The target was a Bacillales protein containing a ribosomal protein eL8/eL30/eS12/Gadd45 domain, with the sequence: MDKLYQLLGLAARAGKLVSGEEQVLRAIRSGRAFLVLISQDAAKNAAKKIADKCTYYQVPLSQAGSRRQLGRAVGKGERVVVAVVDPGFSRLMRNRIRVTDGGD

The starting binder was a nanobody (VHH) of 118 residues: QVQLVESGGGLVRPGGSLRLSCAASGSISSMNPLGWYRQAPGKQRELVARITKKGVTVYADSVKGRFTISRDNAKNAVYLQMNSLKPEDTAVYYCNAFRYSSSDDEYWGQGTQVTVSS

Predicted structure:
């Protein structure tokens, strides 16, 4: 597990993540999300729904690992999607990955 | 470096209206999001409204239908039109600007007081 997954674990313990499709969509729509990470093995329709919302609300989105890897990083079972609700953690993670959407 | 200056606050009766303005010392066209926050005494600062670079708006549930955020990139200004004001809207209102980058840029205004009282 590299630095991204270590940061995810720290953010989860700090209460700066939400996970699961419904909670992530809520965070995007409410302006709380500063980065969304989605597993590479997400179902096509779920991935499209999340990507469309990230594009619309201009929130950075990146793919990161499998649902098992994301779940393990945040100390839970499988997780298809997570949202980072803290700009500091978002910046640190964005510096470790490439993102497809955002305020750039 | 961008400085943000709020204006338009004041004392208003319940049901009244105010228009807050936020003047930026530099270009806001790349800022995403731009927003208004508020903080009442003894409470945490909370999001009131934000607007993305593309103009997509988000509002706190408590202000939906009453408040409208807008941005004018040509004038480097952000506005908050506040209608049907309630005593619960009493707070210091802060303008905020954010820009995603490798280091991120975030700017806050000094705040303007809004008081809704009989």

The site comprised target residues I28 to F34 and Y56 to P60, each running from a helix into a loop, together with a helical face bearing P87, S90, R91, R94, N95 and R98. In the starting model, the binder's CDR2 lay against target R29 to G31 and Y56 to Q58, CDR1 reached Q58, and CDR3 covered F34, P60 and the helical face. Residues are numbered sequentially along each chain, not by an antibody scheme. All structures and binding effects were computed, not measured, and may be mistaken. Each step made one change to the working design, the best sequence up to that point.

Step 1 examined D104->Y in CDR3, and predicted binding was greatly diminished by it. The aspartate had rested against target R91 and formed a salt bridge with target R94. With tyrosine, the binder could not be placed reliably, which suggested that a negative charge beside these arginines helped to anchor the loop.

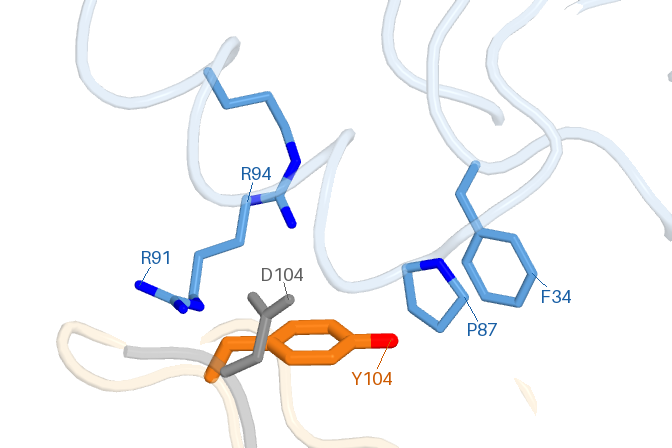
D104->Y, overlaid on the earlier pose, with the old side chain in gray, the new one in orange and target F34, P87, R91 and R94 in blue. In every panel, a dashed line is a polar contact in that particular model; only those that persist from model to model count as bonds in the text.

In the presence of S101->E in CDR3 (step 2), modelled binding appeared much weaker. Binder S101 had made a backbone hydrogen bond to target R94, whereas the variant had no dependable binding geometry. Although glutamate might seem suited to an arginine-rich helix, its length or charge may have disturbed the loop at this position.

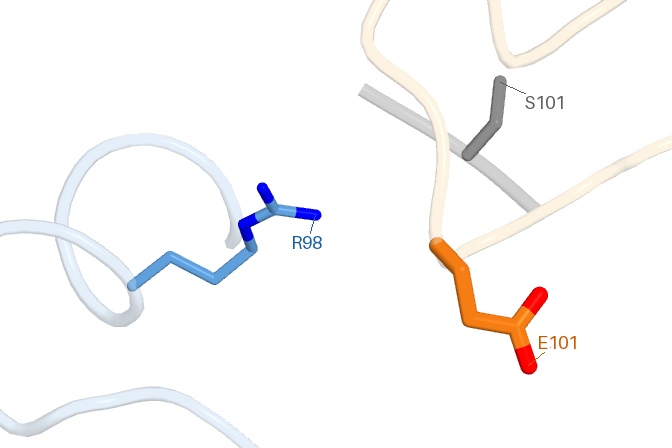
S101->E, shown with target R98.

The sequence containing V56->L in CDR2 (step 3) was predicted to bind far more loosely. Valine had sat against target Y56 and Y57, and no trustworthy arrangement of the complex emerged with leucine. Both side chains are hydrophobic, so the fit against the tyrosines probably depended on the shorter, beta-branched shape of valine.

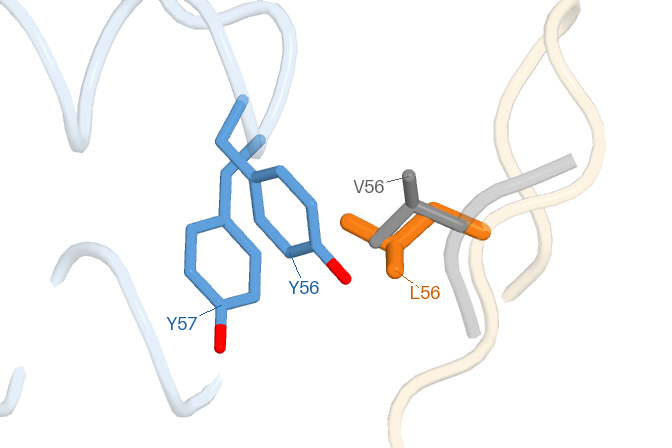
V56->L beside target Y56 and Y57.

Step 4 tested F98->L in CDR3, which sharply reduced predicted binding. Phenylalanine had spanned target F34 and P87, but leucine reached only F34. Binder Y100 also lost contact with target F34, and binder S101 and S102 lost their backbone hydrogen bonds to target R94 and N95. New packing by binder N32, V58 and E106 did not compensate, suggesting that the broad ring had helped to seat CDR3 as a whole.

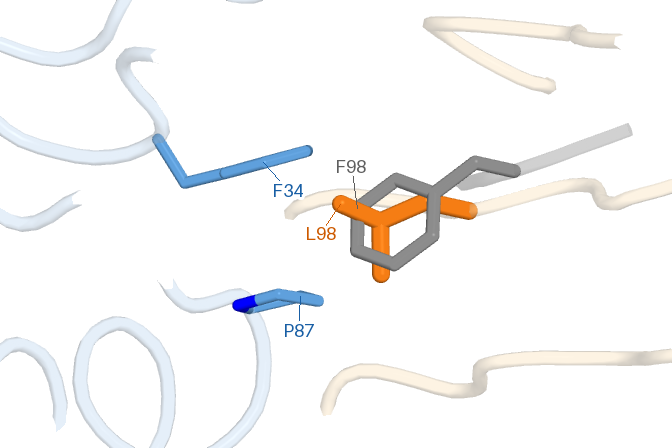
F98->L with target F34 and P87.

With V58->S in CDR2 (step 5), computed binding appeared enhanced. Valine had lain against target R29, S30 and Y57. Serine kept the S30 contact and formed a hydrogen bond to the backbone of R29, while binder N32 gained one to the backbone of target G102. Helix ends often expose backbone carbonyls, and a small hydroxyl probably suited this one better than a hydrocarbon did. The change was carried into the working design.

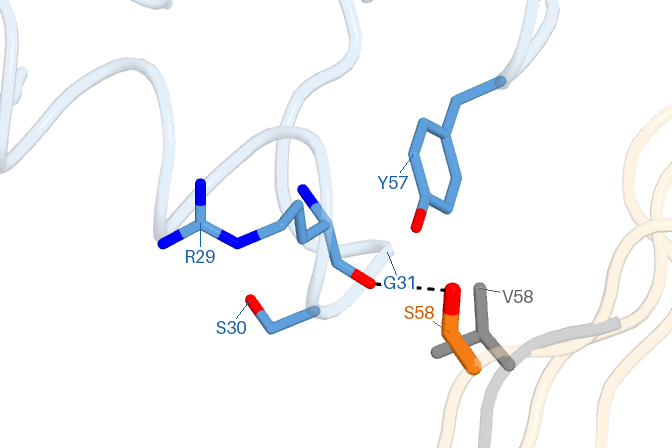
V58->S among target R29, S30, G31 and Y57.

The sequence carrying S102->P in CDR3 (step 6) bound more loosely in the prediction. A backbone hydrogen bond to target N95 was exchanged for one to target R98, and the bonds from binder S101 to target R94 and from binder N32 to target G102 disappeared. Proline restricts the backbone and lacks an amide hydrogen, so it may have shifted the loop along the helix.

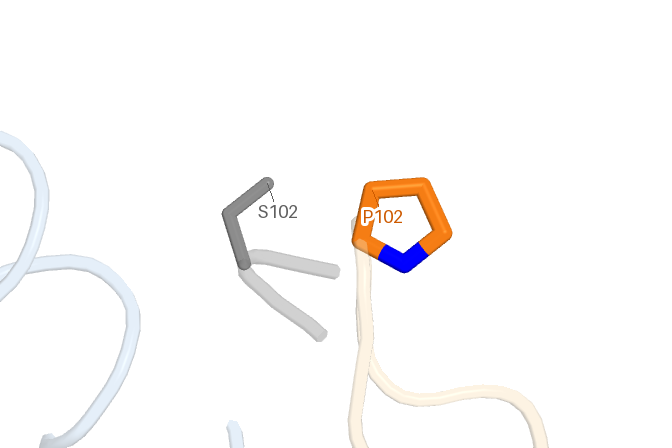
S102->P, with the earlier binder overlaid on the new pose.

Step 7 examined N32->S in CDR1, and predicted binding was essentially unaffected. Asparagine had hydrogen-bonded to the backbone of target Q58 and G102, whereas serine only grazed Q58. Binder K53 also lost its backbone bond to that glutamine. These bonds apparently contributed little, as is common where water can take their place. The working design kept N32.

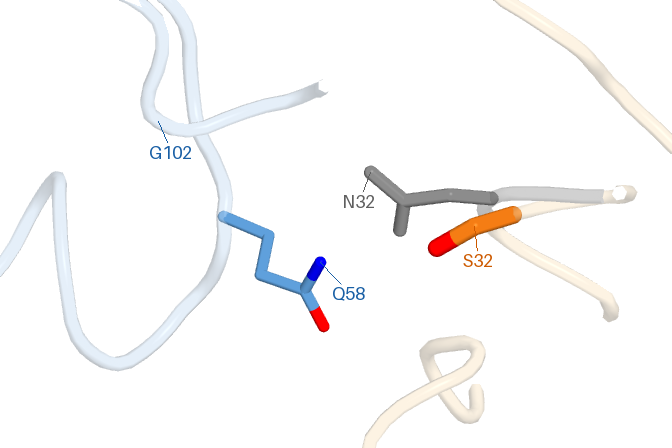
N32->S near target Q58 and G102.

In the presence of S103->N in CDR3 (step 8), modelled binding appeared about the same. Either polar side chain made only glancing contact with target R91, consistent with a position at the rim of the interface. The bond from binder N32 to target G102 was again lost without evident cost. The change was not retained.

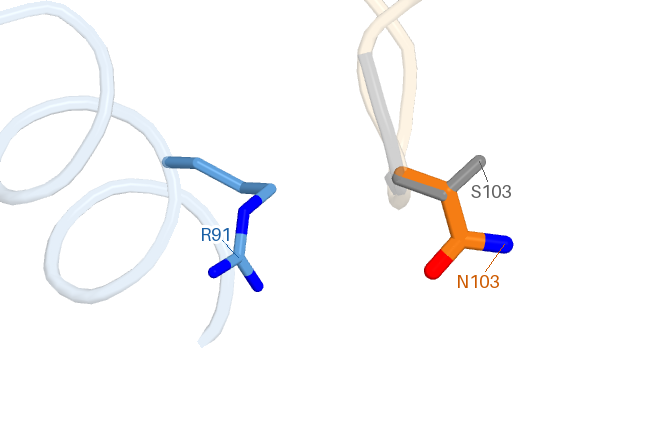
S103->N beside target R91.

The sequence containing N32->Y in CDR1 (step 9) was expected to bind much more loosely. In place of the complex in which asparagine bonded to the backbone of target Q58 and G102, there was no well-defined arrangement. Because serine had given up the same bonds harmlessly, the bulk of tyrosine was the likelier cause.

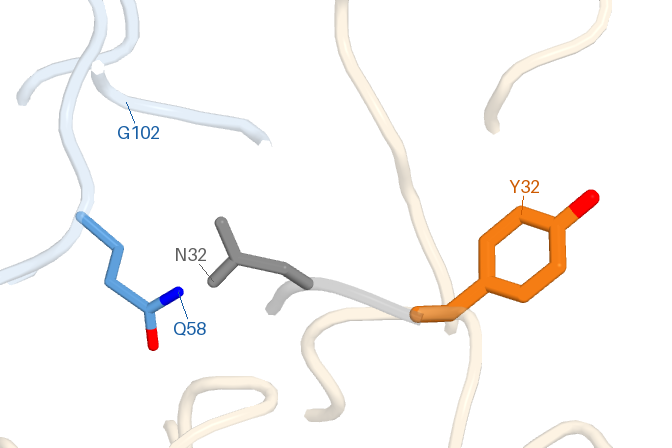
N32->Y, overlaid on the earlier pose, with target Q58 and G102.

Step 10 introduced S58->Y in CDR2, and computed binding fell steeply. Tyrosine still touched target S30 but lacked serine's hydrogen bond to the R29 backbone, and binder N32 lost its bond to target G102. Although tyrosine also has a hydroxyl, it carries it at the far end of a large ring, probably too far out to serve the same purpose.

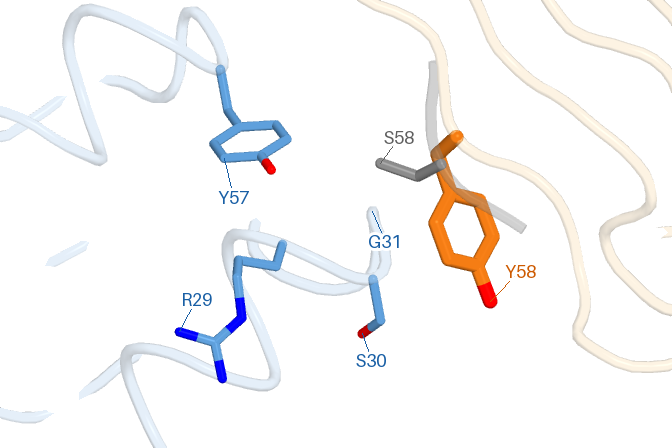
S58->Y with target R29, S30, G31 and Y57.

With P33->F in CDR1 (step 11), predicted binding appeared greatly enhanced. Proline had made no persistent contact, whereas phenylalanine settled against target F34 and Q58, and binder R50 gained a hydrogen bond to the backbone of target A33. The ring probably filled unused space beside the target's aromatic side chain. The gain came despite the loss of the bonds from binder N32 to target Q58 and G102 and from binder K53 to target Q58, which step 7 had already suggested were dispensable. F33 joined S58 in the working design.

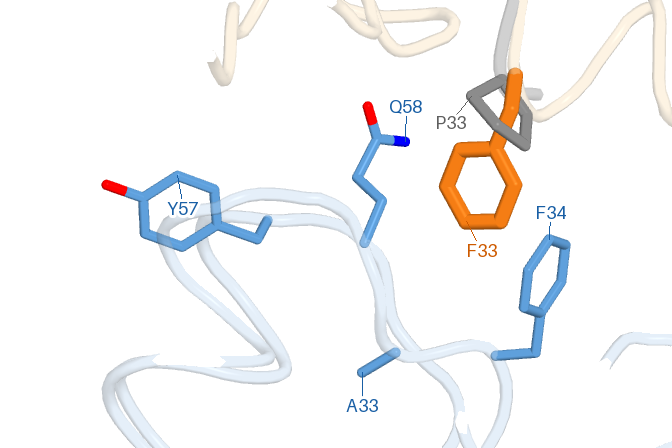
P33->F among target A33, F34, Y57 and Q58.

The sequence carrying Y59->G in CDR2 (step 12) bound with roughly unchanged tightness in the model. Tyrosine had only brushed target S30, and glycine was similarly marginal to R29 and S30, so the ring seemed to add little to the interface. The neighboring binder S58 moved its hydrogen bond from the backbone of target R29 to that of G31 and gained contact with target Y57. The working design kept Y59.

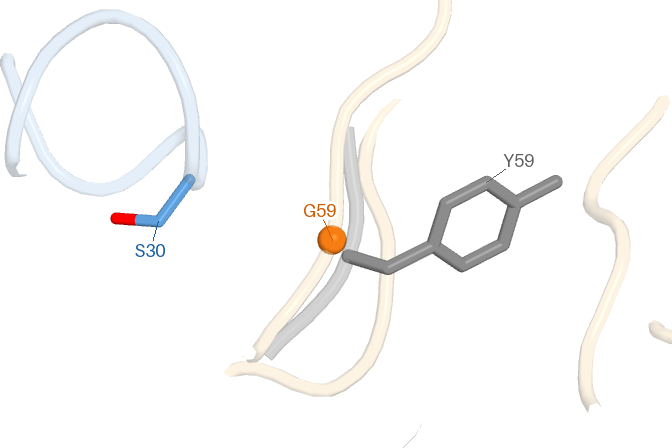
Y59->G near target S30.

Step 13 examined S58->T in CDR2, and predicted binding was diminished by it. Threonine lay against target S30 and Y57, much as valine had, without serine's bond to the R29 backbone. Binder L47, in the framework, lost contact with target R32, and binder R50 lost its bond to target A33. The added methyl group may have kept the hydroxyl from the backbone and held this face of the binder slightly away.

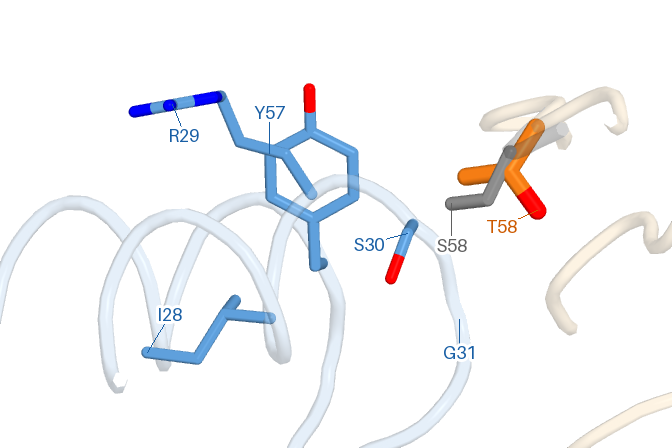
S58->T with target I28, R29, S30, G31 and Y57.

In the presence of S103->N (step 14), now on the design containing F33, computed binding appeared largely unaffected. Asparagine, like serine, scarcely reached target R91, and no other contact changed. The position thus seemed peripheral in both backgrounds, and serine was retained.

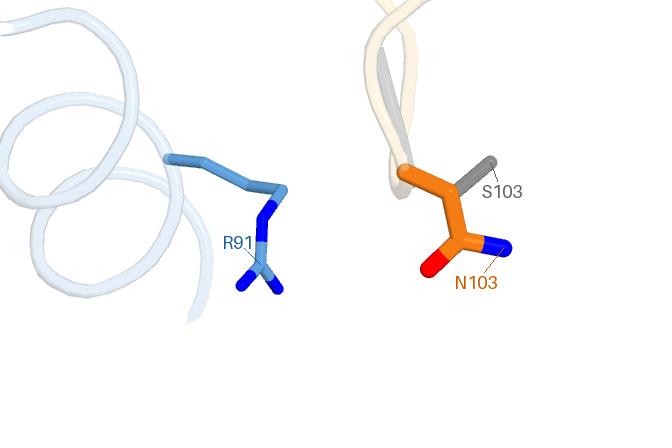
S103->N in the F33-containing binder, beside target R91.

The sequence containing F98->H in CDR3 (step 15) was predicted to bind far more loosely. Histidine preserved the contact with target P87 but lost that with F34, the reverse of leucine in step 4. Together, these results suggested that neither hydrophobicity nor a ring alone was sufficient, and that the side chain had to bridge both target residues.

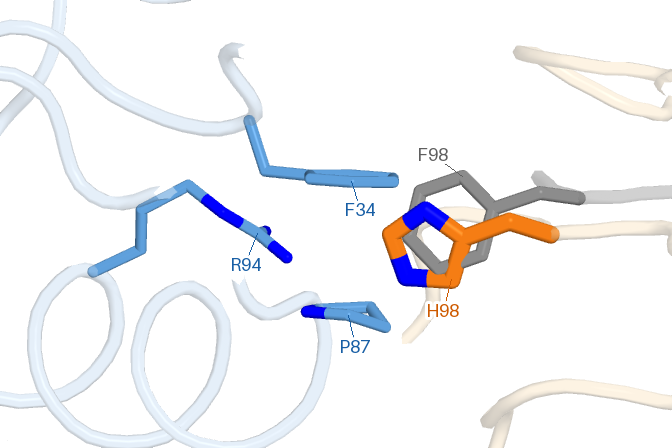
F98->H with target F34, P87 and R94.

Step 16 tested F33->S in CDR1, which greatly weakened modelled binding. Packing against target F34 and Q58 vanished, and serine found no lasting partner. The contact of binder L47 with target R32 and the bond from binder R50 to target A33 were also lost. The benefit in step 11 therefore seemed to come from adding the ring, and not merely from removing proline.

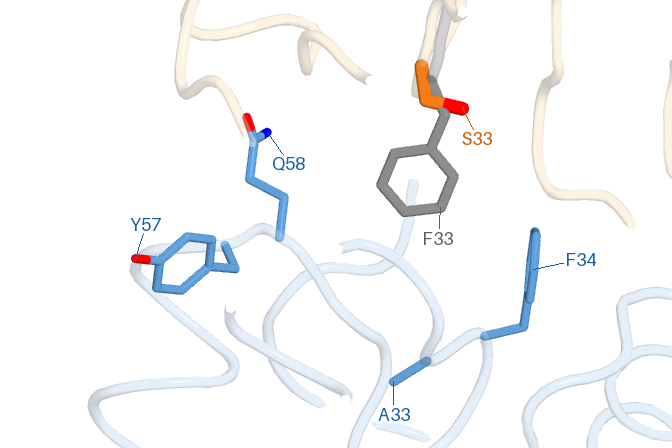
F33->S among target A33, F34, Y57 and Q58.

With F33->H in CDR1 (step 17), predicted binding appeared diminished. Histidine still met target F34 but no longer lay against Q58, and binder R50 lost its bond to target A33. The penalty was milder than with serine, as might be expected if a smaller, more polar ring replaced only part of the packing supplied by phenylalanine. F33 was retained.

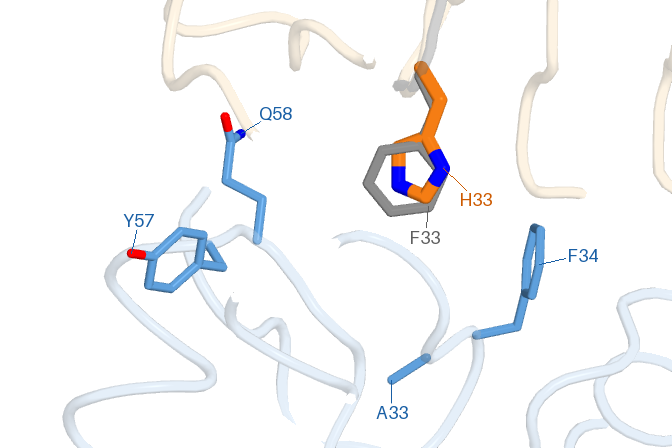
F33->H with target A33, F34, Y57 and Q58.

The best design overall combined V58->S and P33->F. It had a confidently modelled interface and was predicted to bind far better than the starting nanobody. Its sequence was: QVQLVESGGGLVRPGGSLRLSCAASGSISSMNFLGWYRQAPGKQRELVARITKKGVTSYADSVKGRFTISRDNAKNAVYLQMNSLKPEDTAVYYCNAFRYSSSDDEYWGQGTQVTVSS

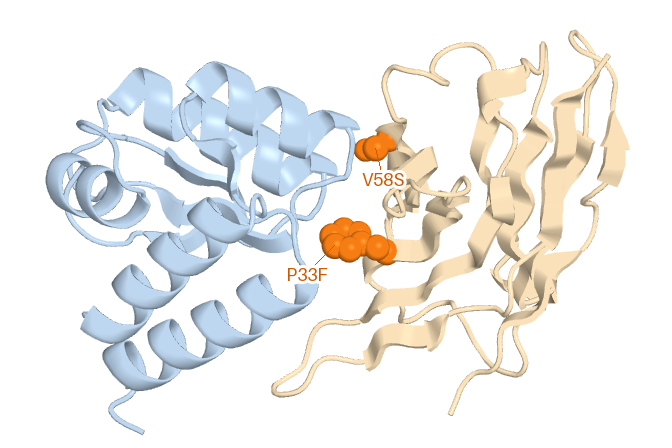
The final complex, with the target in pale blue, the binder in pale orange and the side chains introduced by P33->F and V58->S as orange spheres.

Overall, the predictions favored a binder that placed large, nonpolar rings around target F34. Phenylalanine at binder position 33 linked that residue to target Q58, and phenylalanine at position 98 linked it to target P87. Along the target's R29 to A33 segment, they favored hydrogen bonds to the backbone, supplied by a small, unbranched serine at binder position 58 and by binder R50. They also preferred a compact valine at position 56 against target Y56 and Y57, aspartate at position 104 beside target R91 and R94, and the original serines at positions 101 and 102. In the final model, binder T52 and K54 held target Q58, binder L47 covered target G31 and R32, and binder Y100 bonded to the backbone of target F34 while resting on P60 and R94. These residues, like R50, were never varied, so their preferences remained unknown.

The predictions argued against smaller or more polar replacements for either phenylalanine, larger side chains at binder positions 32, 56 and 58, glutamate at 101, proline at 102, and exchange of the charge at 104 for tyrosine. Serine at 32, glycine at 59 and asparagine at 103 were tolerated but offered no predicted gain.